Mutating a minibinder against a DUF1877 protein

A tyrosine near the N terminus marks the binding site on this target, a DUF1877 domain-containing protein from Burkholderiales. Loops make up much of the site, and a helical minibinder of 63 residues lies across them. Every structure and binding verdict here is computed, and none has been checked by experiment.

Target sequence: MGYDLSLCTVSDEQLDHLRGNTAHTRDFIEGRRPKMTTTEKVGSWFSKREVTKEVDVELGCAWPESEVACTALYSKGGLYFVLNGTTAKVDGVTNFPNVGGRYRGEMLGLAVELGEVQLGHAHAFRAAQVAELRAALRDLDAATVEERSRAYASETGSDEQELAQDALADVKALREFLDRACSAHLGMIWFWG

Starting binder: GLDRKFDDVREIVLFPAFQGEEEEGFRALDRFFDIERVDEGKRREYRAEAEERVREWRERRAQ

This is the structural model for those sequences.
């Protein structure tokens, strides 16, 4: 709850389902199997009536059985600035933590827009874009993270020490997440909230 | 408490303002207030703070 960026893995097959069925996005995140209603006639030959019931939607992919485990990142727009060196809109995979675009249904180039979760739409990268993002972070060192964090904190009036600590932890957590996802040939879903 | 949300309120409005999307930021703030069930008095306080931060940032950039 609050204003965190949550990441979880997704296979390309799961993403194909979600892309075609964006209303199932929250069900996926929360580990609930989607349902649909069907109608059938029941009763004797002289007293038939219609009864509705809920049945599982046919999925064609593995589905979480409980709320998915997420990696939480806490530096918000600071993460965007740390990755990109600017608050301006950028093209490419390092745009993914762009706080400003989440309520407009804006396509992020290579990202797939999914259904709403808490503070707007979830989005996803396929496994190929996750690999590209991991590569884009290769040369981002701690000194750059600290320098950019201080610049962003000054611009926003945030506590410089706290933001730098959050950003360092976030970059570490992001790298660890991307390493796991890439090793498993998985994409990622992200959402705010 | 609610004071821990001041950093979130500031971020929710400032980052979109940096990209010329201030109105989207305030719409996001209203949604945040609804989700967090912020009472009307605190909403007014937080919005006034957010508006002041955007004003201050705009003034710095104009110089």
């Amino acid at each position: 709850m609050g204003y965190d960026l949550s990441l979880c893995t997704v296979s390309d097959e799961q993403l194909d389902h979600l892309r075609g069925n964006t209303a199932h996005t929250r069900d996926f995140i929360e580990g609930r199997r989607p349902k649909m209603t069907t109608t059938e006639k029941v009763g004797s030959w002289f007293s038939k009536r219609e009864v509705t019931k809920e049945v599982d939607v046919e999925l064609g992919c593995a589905w979480p059985e409980s709320e998915v485990a997420c990696t939480a990142l806490y530096s918000k727009g600071g993460l965007y600035f740390v990755l990109n060196g600017t608050t301006a809109k950028v093209d490419g995979v390092t745009n993914f933590p762009n706080v400003g675009g989440r309520y407009r249904g804006e396509m992020l180039g290579l990202a797939v827009e999914l259904g709403e979760v808490q503070l707007g739409h979830a989005h996803a990268f396929r496994a190929a874009q996750v690999a590209e993002l991991r590569a884009a972070l290769r040369d981002l060192d701690a000194a750059t993270v600290e320098e950019r964090s201080r610049a962003y904190a000054s611009e926003t009036g945030s506590d410089e020490q706290e933001l730098a600590q959050d950003a360092l932890a976030d970059v570490k957590a992001l790298r660890e997440f991307l390493d796991r996802a890439c090793s498993a040939h998985l994409g990622m879903i992200w959402f705010w909230g | 408490g609610l004071d821990r949300k001041f950093d979130d309120v500031r971020e929710i409005v400032l980052f979109p303002a940096f990209q010329g999307e201030e109105e989207e930021g305030f719409r996001a703030l209203d949604r945040f207030f609804d989700i967090e069930r912020v009472d009307e008095g605190k909403r007014r306080e937080y919005r006034a703070e957010a508006e002041e931060r955007v004003r201050e940032w705009r003034e710095r950039r104009a110089q």

Each trial mutates the incumbent, the best binder at that point, which stays unless a variant beats it. Mutations always belong to the binder, and target residues are identified as such.

Trial 1. In what direction, if any, would E11I move predicted binding? Result: Sharply downward. In helix 1, E11 lies against target K76 and Y152, hydrogen bonding to that tyrosine and the target's G77 backbone. The isoleucine variant cannot be placed reliably, so the cause is uncertain, but a branched hydrocarbon probably suits this polar spot poorly.

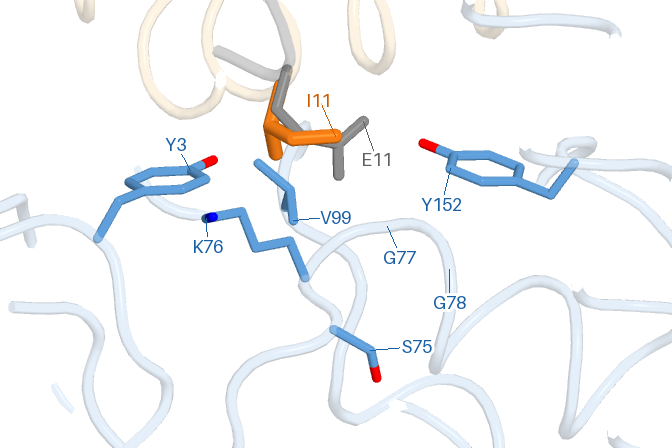
E11I laid onto the earlier design's pose near target K76, G77 and Y152, with the old side chain gray, the new one orange and target residues blue. These views use one predicted model apiece and draw its polar contacts as dashes; a bond that most other predictions lack is treated as absent in the text.

Trial 2. Would you expect F18H to push affinity up or down? Result: Down, by prediction. F18, in helix 1, rests against target T87, Y152, E155 and T156. With histidine, the modelled placement is too uncertain to give contacts. Its rigid ring may present polar atoms at unhelpful angles.

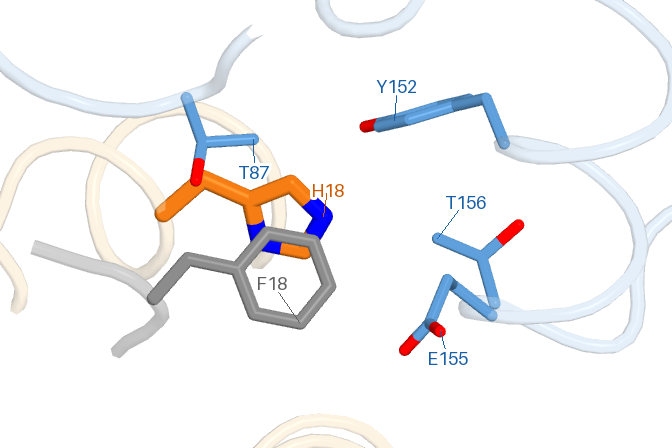
F18H with target T87, Y152, E155 and T156.

Trial 3. Is the F32Y variant predicted to bind worse than the incumbent? Result: No, they are comparable. F32, in helix 2, touches target G2 and L119. Tyrosine keeps no lasting contact, but binder D8 gains a hydrogen bond to the target's Y3 backbone, which may compensate.

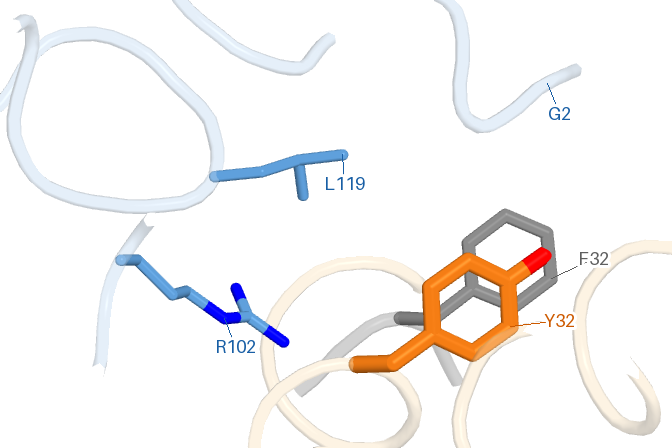
F32Y with target G2, R102 and L119.

Trial 4. Does D7N/D39S sacrifice binding strength? Result: No, predicted strength improves, and this variant becomes the incumbent. Neither position 7 in helix 1 nor position 39 in a loop engages the target, before or after, yet the binder settles differently. K5 reaches target Y3, while D8 trades contact with that residue for a hydrogen bond to its backbone and leans on target K76. E11 loses its hydrogen bonds to target G77 and Y152. Shedding negative charge may help indirectly, but neither mutation can be credited alone.

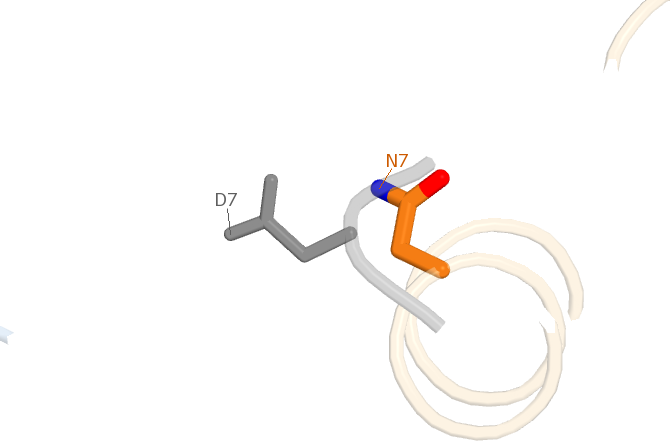
D7N, with no target residue close enough to draw.

Trial 5. Which way, if at all, would A28D move computed binding? Result: Steeply downward. A28, in helix 2, sits against target L119. Aspartate meets target Y103 instead, and the binder moves, pulling K5 and V9 off target Y3 and I12 off target K76. A charged group probably cannot take the small methyl's place beside a leucine.

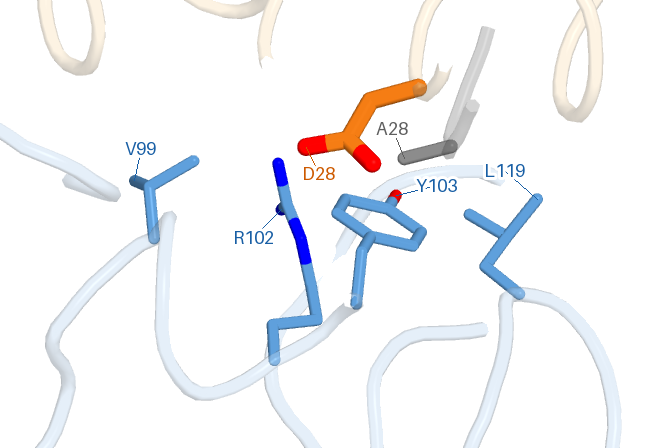
A28D with target V99, R102, Y103 and L119.

Trial 6. What is your guess: does R53S/R61L raise or lower affinity? Result: It is predicted to lower it. In helix 3, R53 hydrogen bonds to target S158 and the T156 backbone, while R61 forms a salt bridge with target E155. Serine no longer reaches the target, and leucine touches the glutamate without pairing with its charge. Either loss could account for the decline.

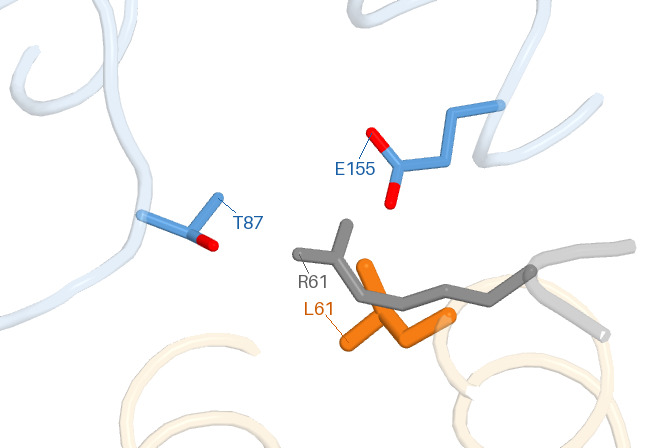
R61L with target T87 and E155.

Trial 7. Should the E36K variant bind worse than the incumbent? Result: Yes, it is modelled as worse. From helix 2, E36 hydrogen bonds to target Y3, whereas lysine only grazes target M1 and G2. The binder repositions: E11 regains its hydrogen bonds, but K5 and V9 leave target Y3. The carboxylate, an acceptor that lysine cannot imitate, seems to help hold the tyrosine.

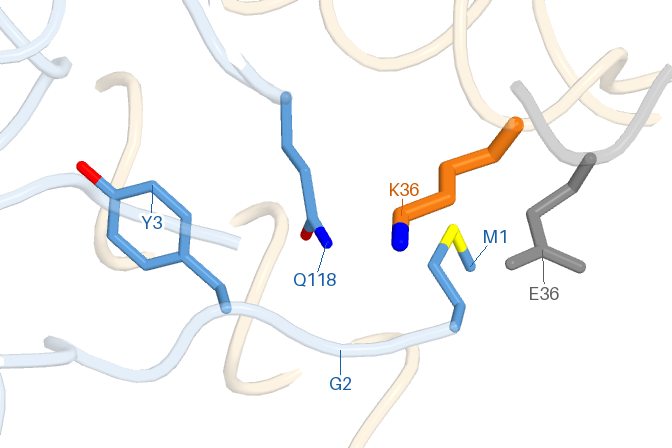
E36K with target M1, G2, Y3 and Q118.

Trial 8. Does E24Q cost any binding strength? Result: No, computed strength is preserved, and the incumbent stays. E24, in helix 2, touches target G100, while glutamine hydrogen bonds to the target's R102 backbone. Elsewhere, D8 loses its bond to target Y3 and F18 leaves target Y152. The charge at position 24 appears dispensable.

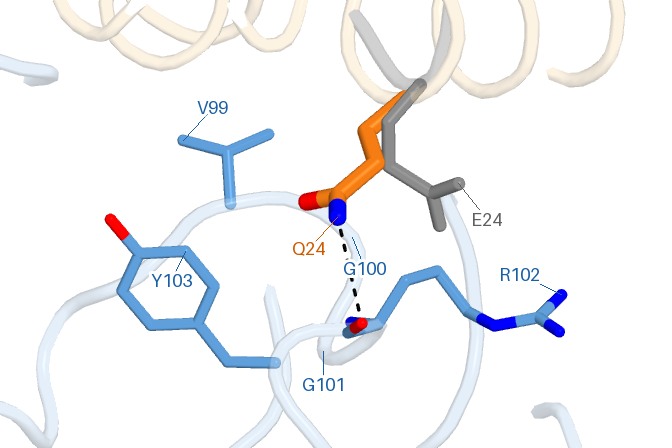
E24Q beside the target stretch from V99 to Y103.

Trial 9. In what direction, if any, would F32I shift predicted binding? Result: Downward. In the incumbent, F32 lies against target Y3. Isoleucine keeps that contact and adds target L119, but V9 and I12 lose target Y3, and I12 also leaves target K76. Since tyrosine was tolerated here, an aromatic shape may support the neighboring packing better than a branched one.

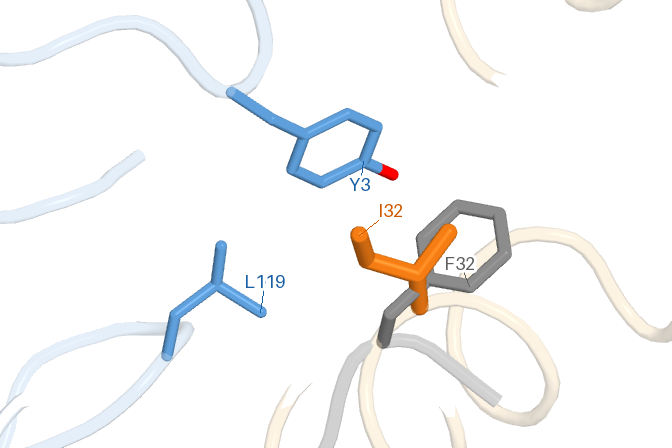
F32I with target Y3 and L119.

Trial 10. In your opinion, does F18Q push affinity up or down? Result: Far up, by prediction, making this the new incumbent. F18 now touches target Y152 and T156. Glutamine nestles against target T87 and Y152 and hydrogen bonds to the tyrosine, while binder L14 picks up target T156 and D8 regains contact with target Y3. A flexible amide plausibly finds a bonding geometry that histidine could not.

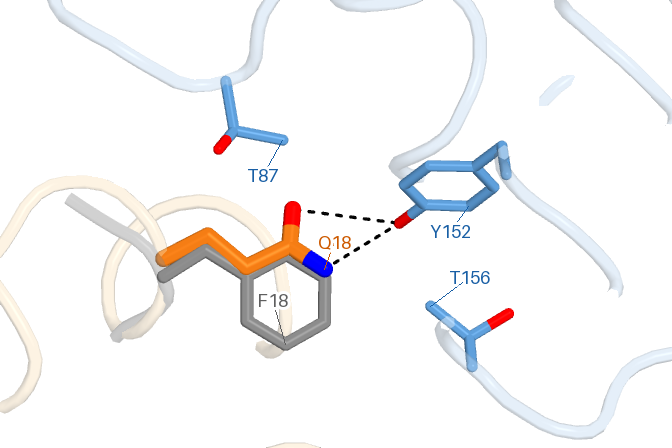
F18Q with target T87, Y152 and T156.

Trial 11. Is V9L/F15T expected to bind worse than the incumbent? Result: No, they are comparable in the model, so neither mutation is kept. In helix 1, leucine extends the reach of position 9 from target Y3 to K76 and L119 as well. F15 touches target G77, Y80 and N98; threonine keeps Y80 and hydrogen bonds to the G77 backbone. K5 and D8 both lose target Y3, so gains and losses may cancel.

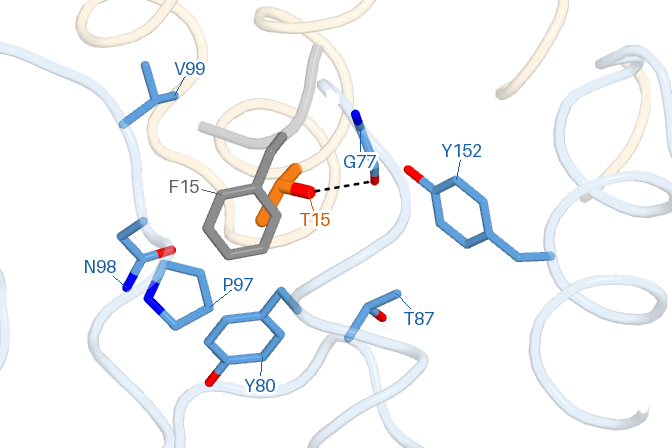
F15T with target residues including G77, Y80 and N98.

Trial 12. Does R31T sacrifice binding strength? Result: Yes, a great deal of it in the prediction. R31, in helix 2, forms a salt bridge with target E116 and lies along target L119 and G120. Short, neutral threonine retains only L119. K5 and D8 also lose contact with target Y3, suggesting that arginine's reach and charge steady more than its own surroundings.

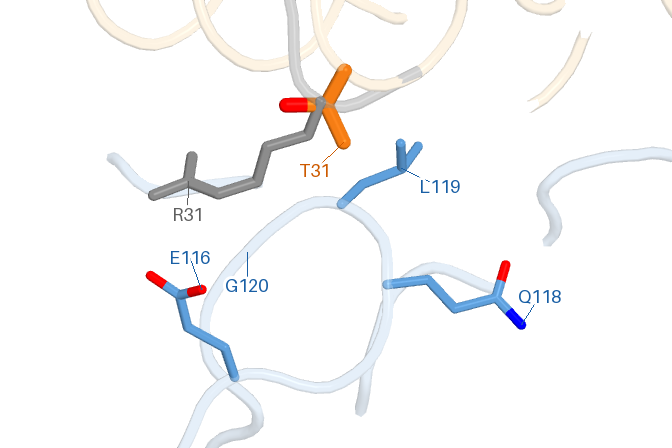
R31T with target E116, Q118, L119 and G120.

Trial 13. Where, if anywhere, would D8Y take modelled binding? Result: Downward. D8, in helix 1, forms a salt bridge with target K76 and a hydrogen bond to the target's Y3 backbone. Tyrosine still touches both residues and hydrogen bonds to target D4, but the original polar links vanish, as does a backbone bond between E11 and target G77. Extra bulk apparently cannot replace the charge pair.

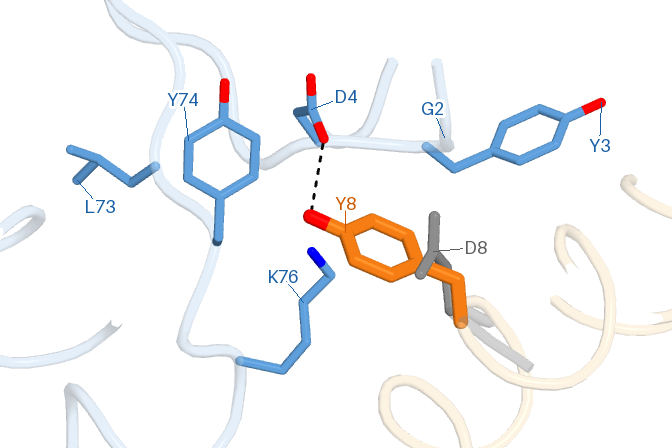
D8Y with target residues including Y3, D4 and K76.

Trial 14. Do you think P16F pushes affinity up or down? Result: Up, as computed, and the variant becomes the incumbent. P16, in helix 1, touches only target V99. Phenylalanine also reaches target W192, and neighboring F15 gains target P97, V99 and W192. Fuller coverage of this hydrophobic patch seems to outweigh lost hydrogen bonds from E11 and R60 to the target's backbone. Removing a proline may also relax the helix.

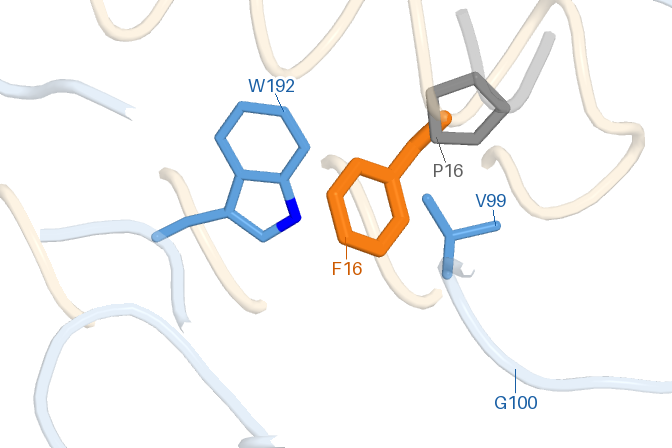
P16F with target V99, G100 and W192.

Trial 15. Is the I12R variant a weaker predicted binder than the incumbent? Result: Yes, weaker. I12, in helix 1, fits against target Y3, K76 and W192. Arginine exchanges Y3 for target V99, and F15 comes away from target V99 and W192. A long cation beside a lysine probably disturbs this largely nonpolar cluster.

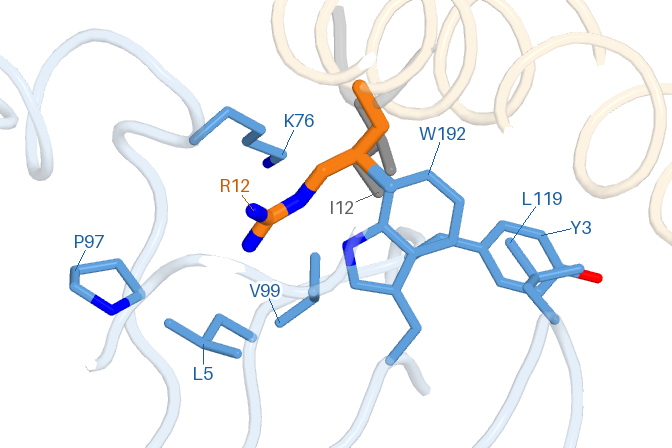
I12R with target residues including Y3, K76, V99 and W192.

Trial 16. Does S39D/E56S give up binding strength? Result: No, predicted strength holds, and the incumbent remains. Neither the loop position nor position 56 in helix 3 contacts the target in either form. Restoring D39 without evident cost hints that D7N mattered more in trial 4, though E56S clouds the comparison.

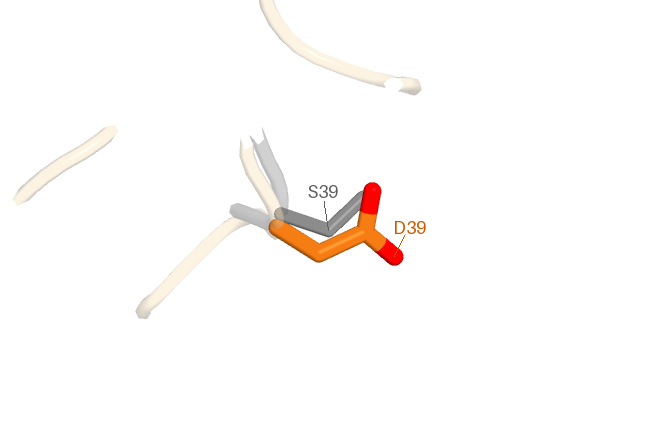
S39D, with no target residue near enough to draw.

Trial 17. In what direction, if any, would E21D move computed binding? Result: No direction; it stays put, as does the incumbent. In the loop after helix 1, either acid forms a salt bridge with target K89 and touches target V99, so the shorter side chain seems sufficient.

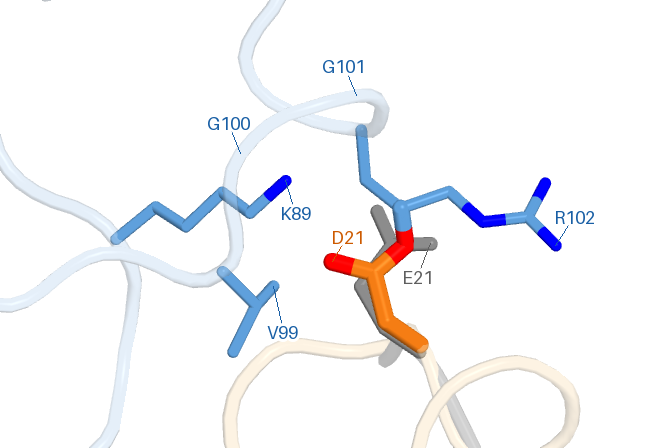
E21D with target residues including K89 and V99.

The best design overall carries D7N/P16F/F18Q/D39S. It is predicted to bind far better than the starting binder, with a confidently modelled interface.

Final binder: GLDRKFNDVREIVLFFAQQGEEEEGFRALDRFFDIERVSEGKRREYRAEAEERVREWRERRAQ

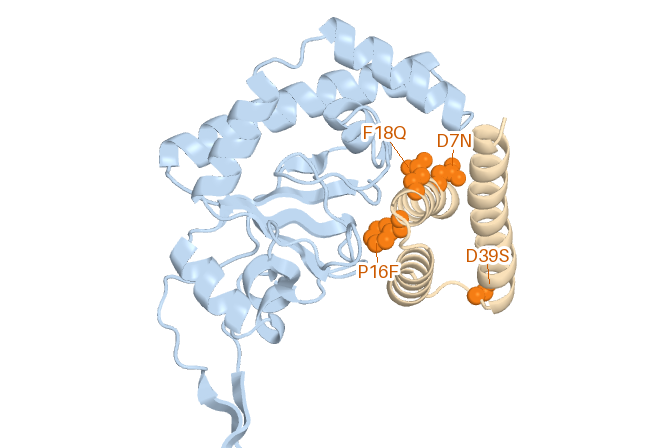
The whole final complex, with the target pale blue, the binder pale orange and side chains that differ from the start as orange spheres.

The predictions favor a hydrophobic center with well-matched polar partners around it. On the binder, I12, F15 and F16 cover target W192 and its neighbors, although threonine at 15 was tolerated alongside V9L. Target Y3 is best met by an aromatic residue at 32 and a glutamate at 36, and target L119 by a small nonpolar residue at 28. For the polar partners, the models favor glutamine at 18 for target Y152, acids at 8 and 11 near target K76, either acid at 21 for target K89, and arginine at 31 for target E116. They disfavor a charge at 12 or 28, isoleucine at 11 or 32, histidine at 18, tyrosine at 8, threonine at 31, lysine at 36, and removing the arginines at 53 and 61 together.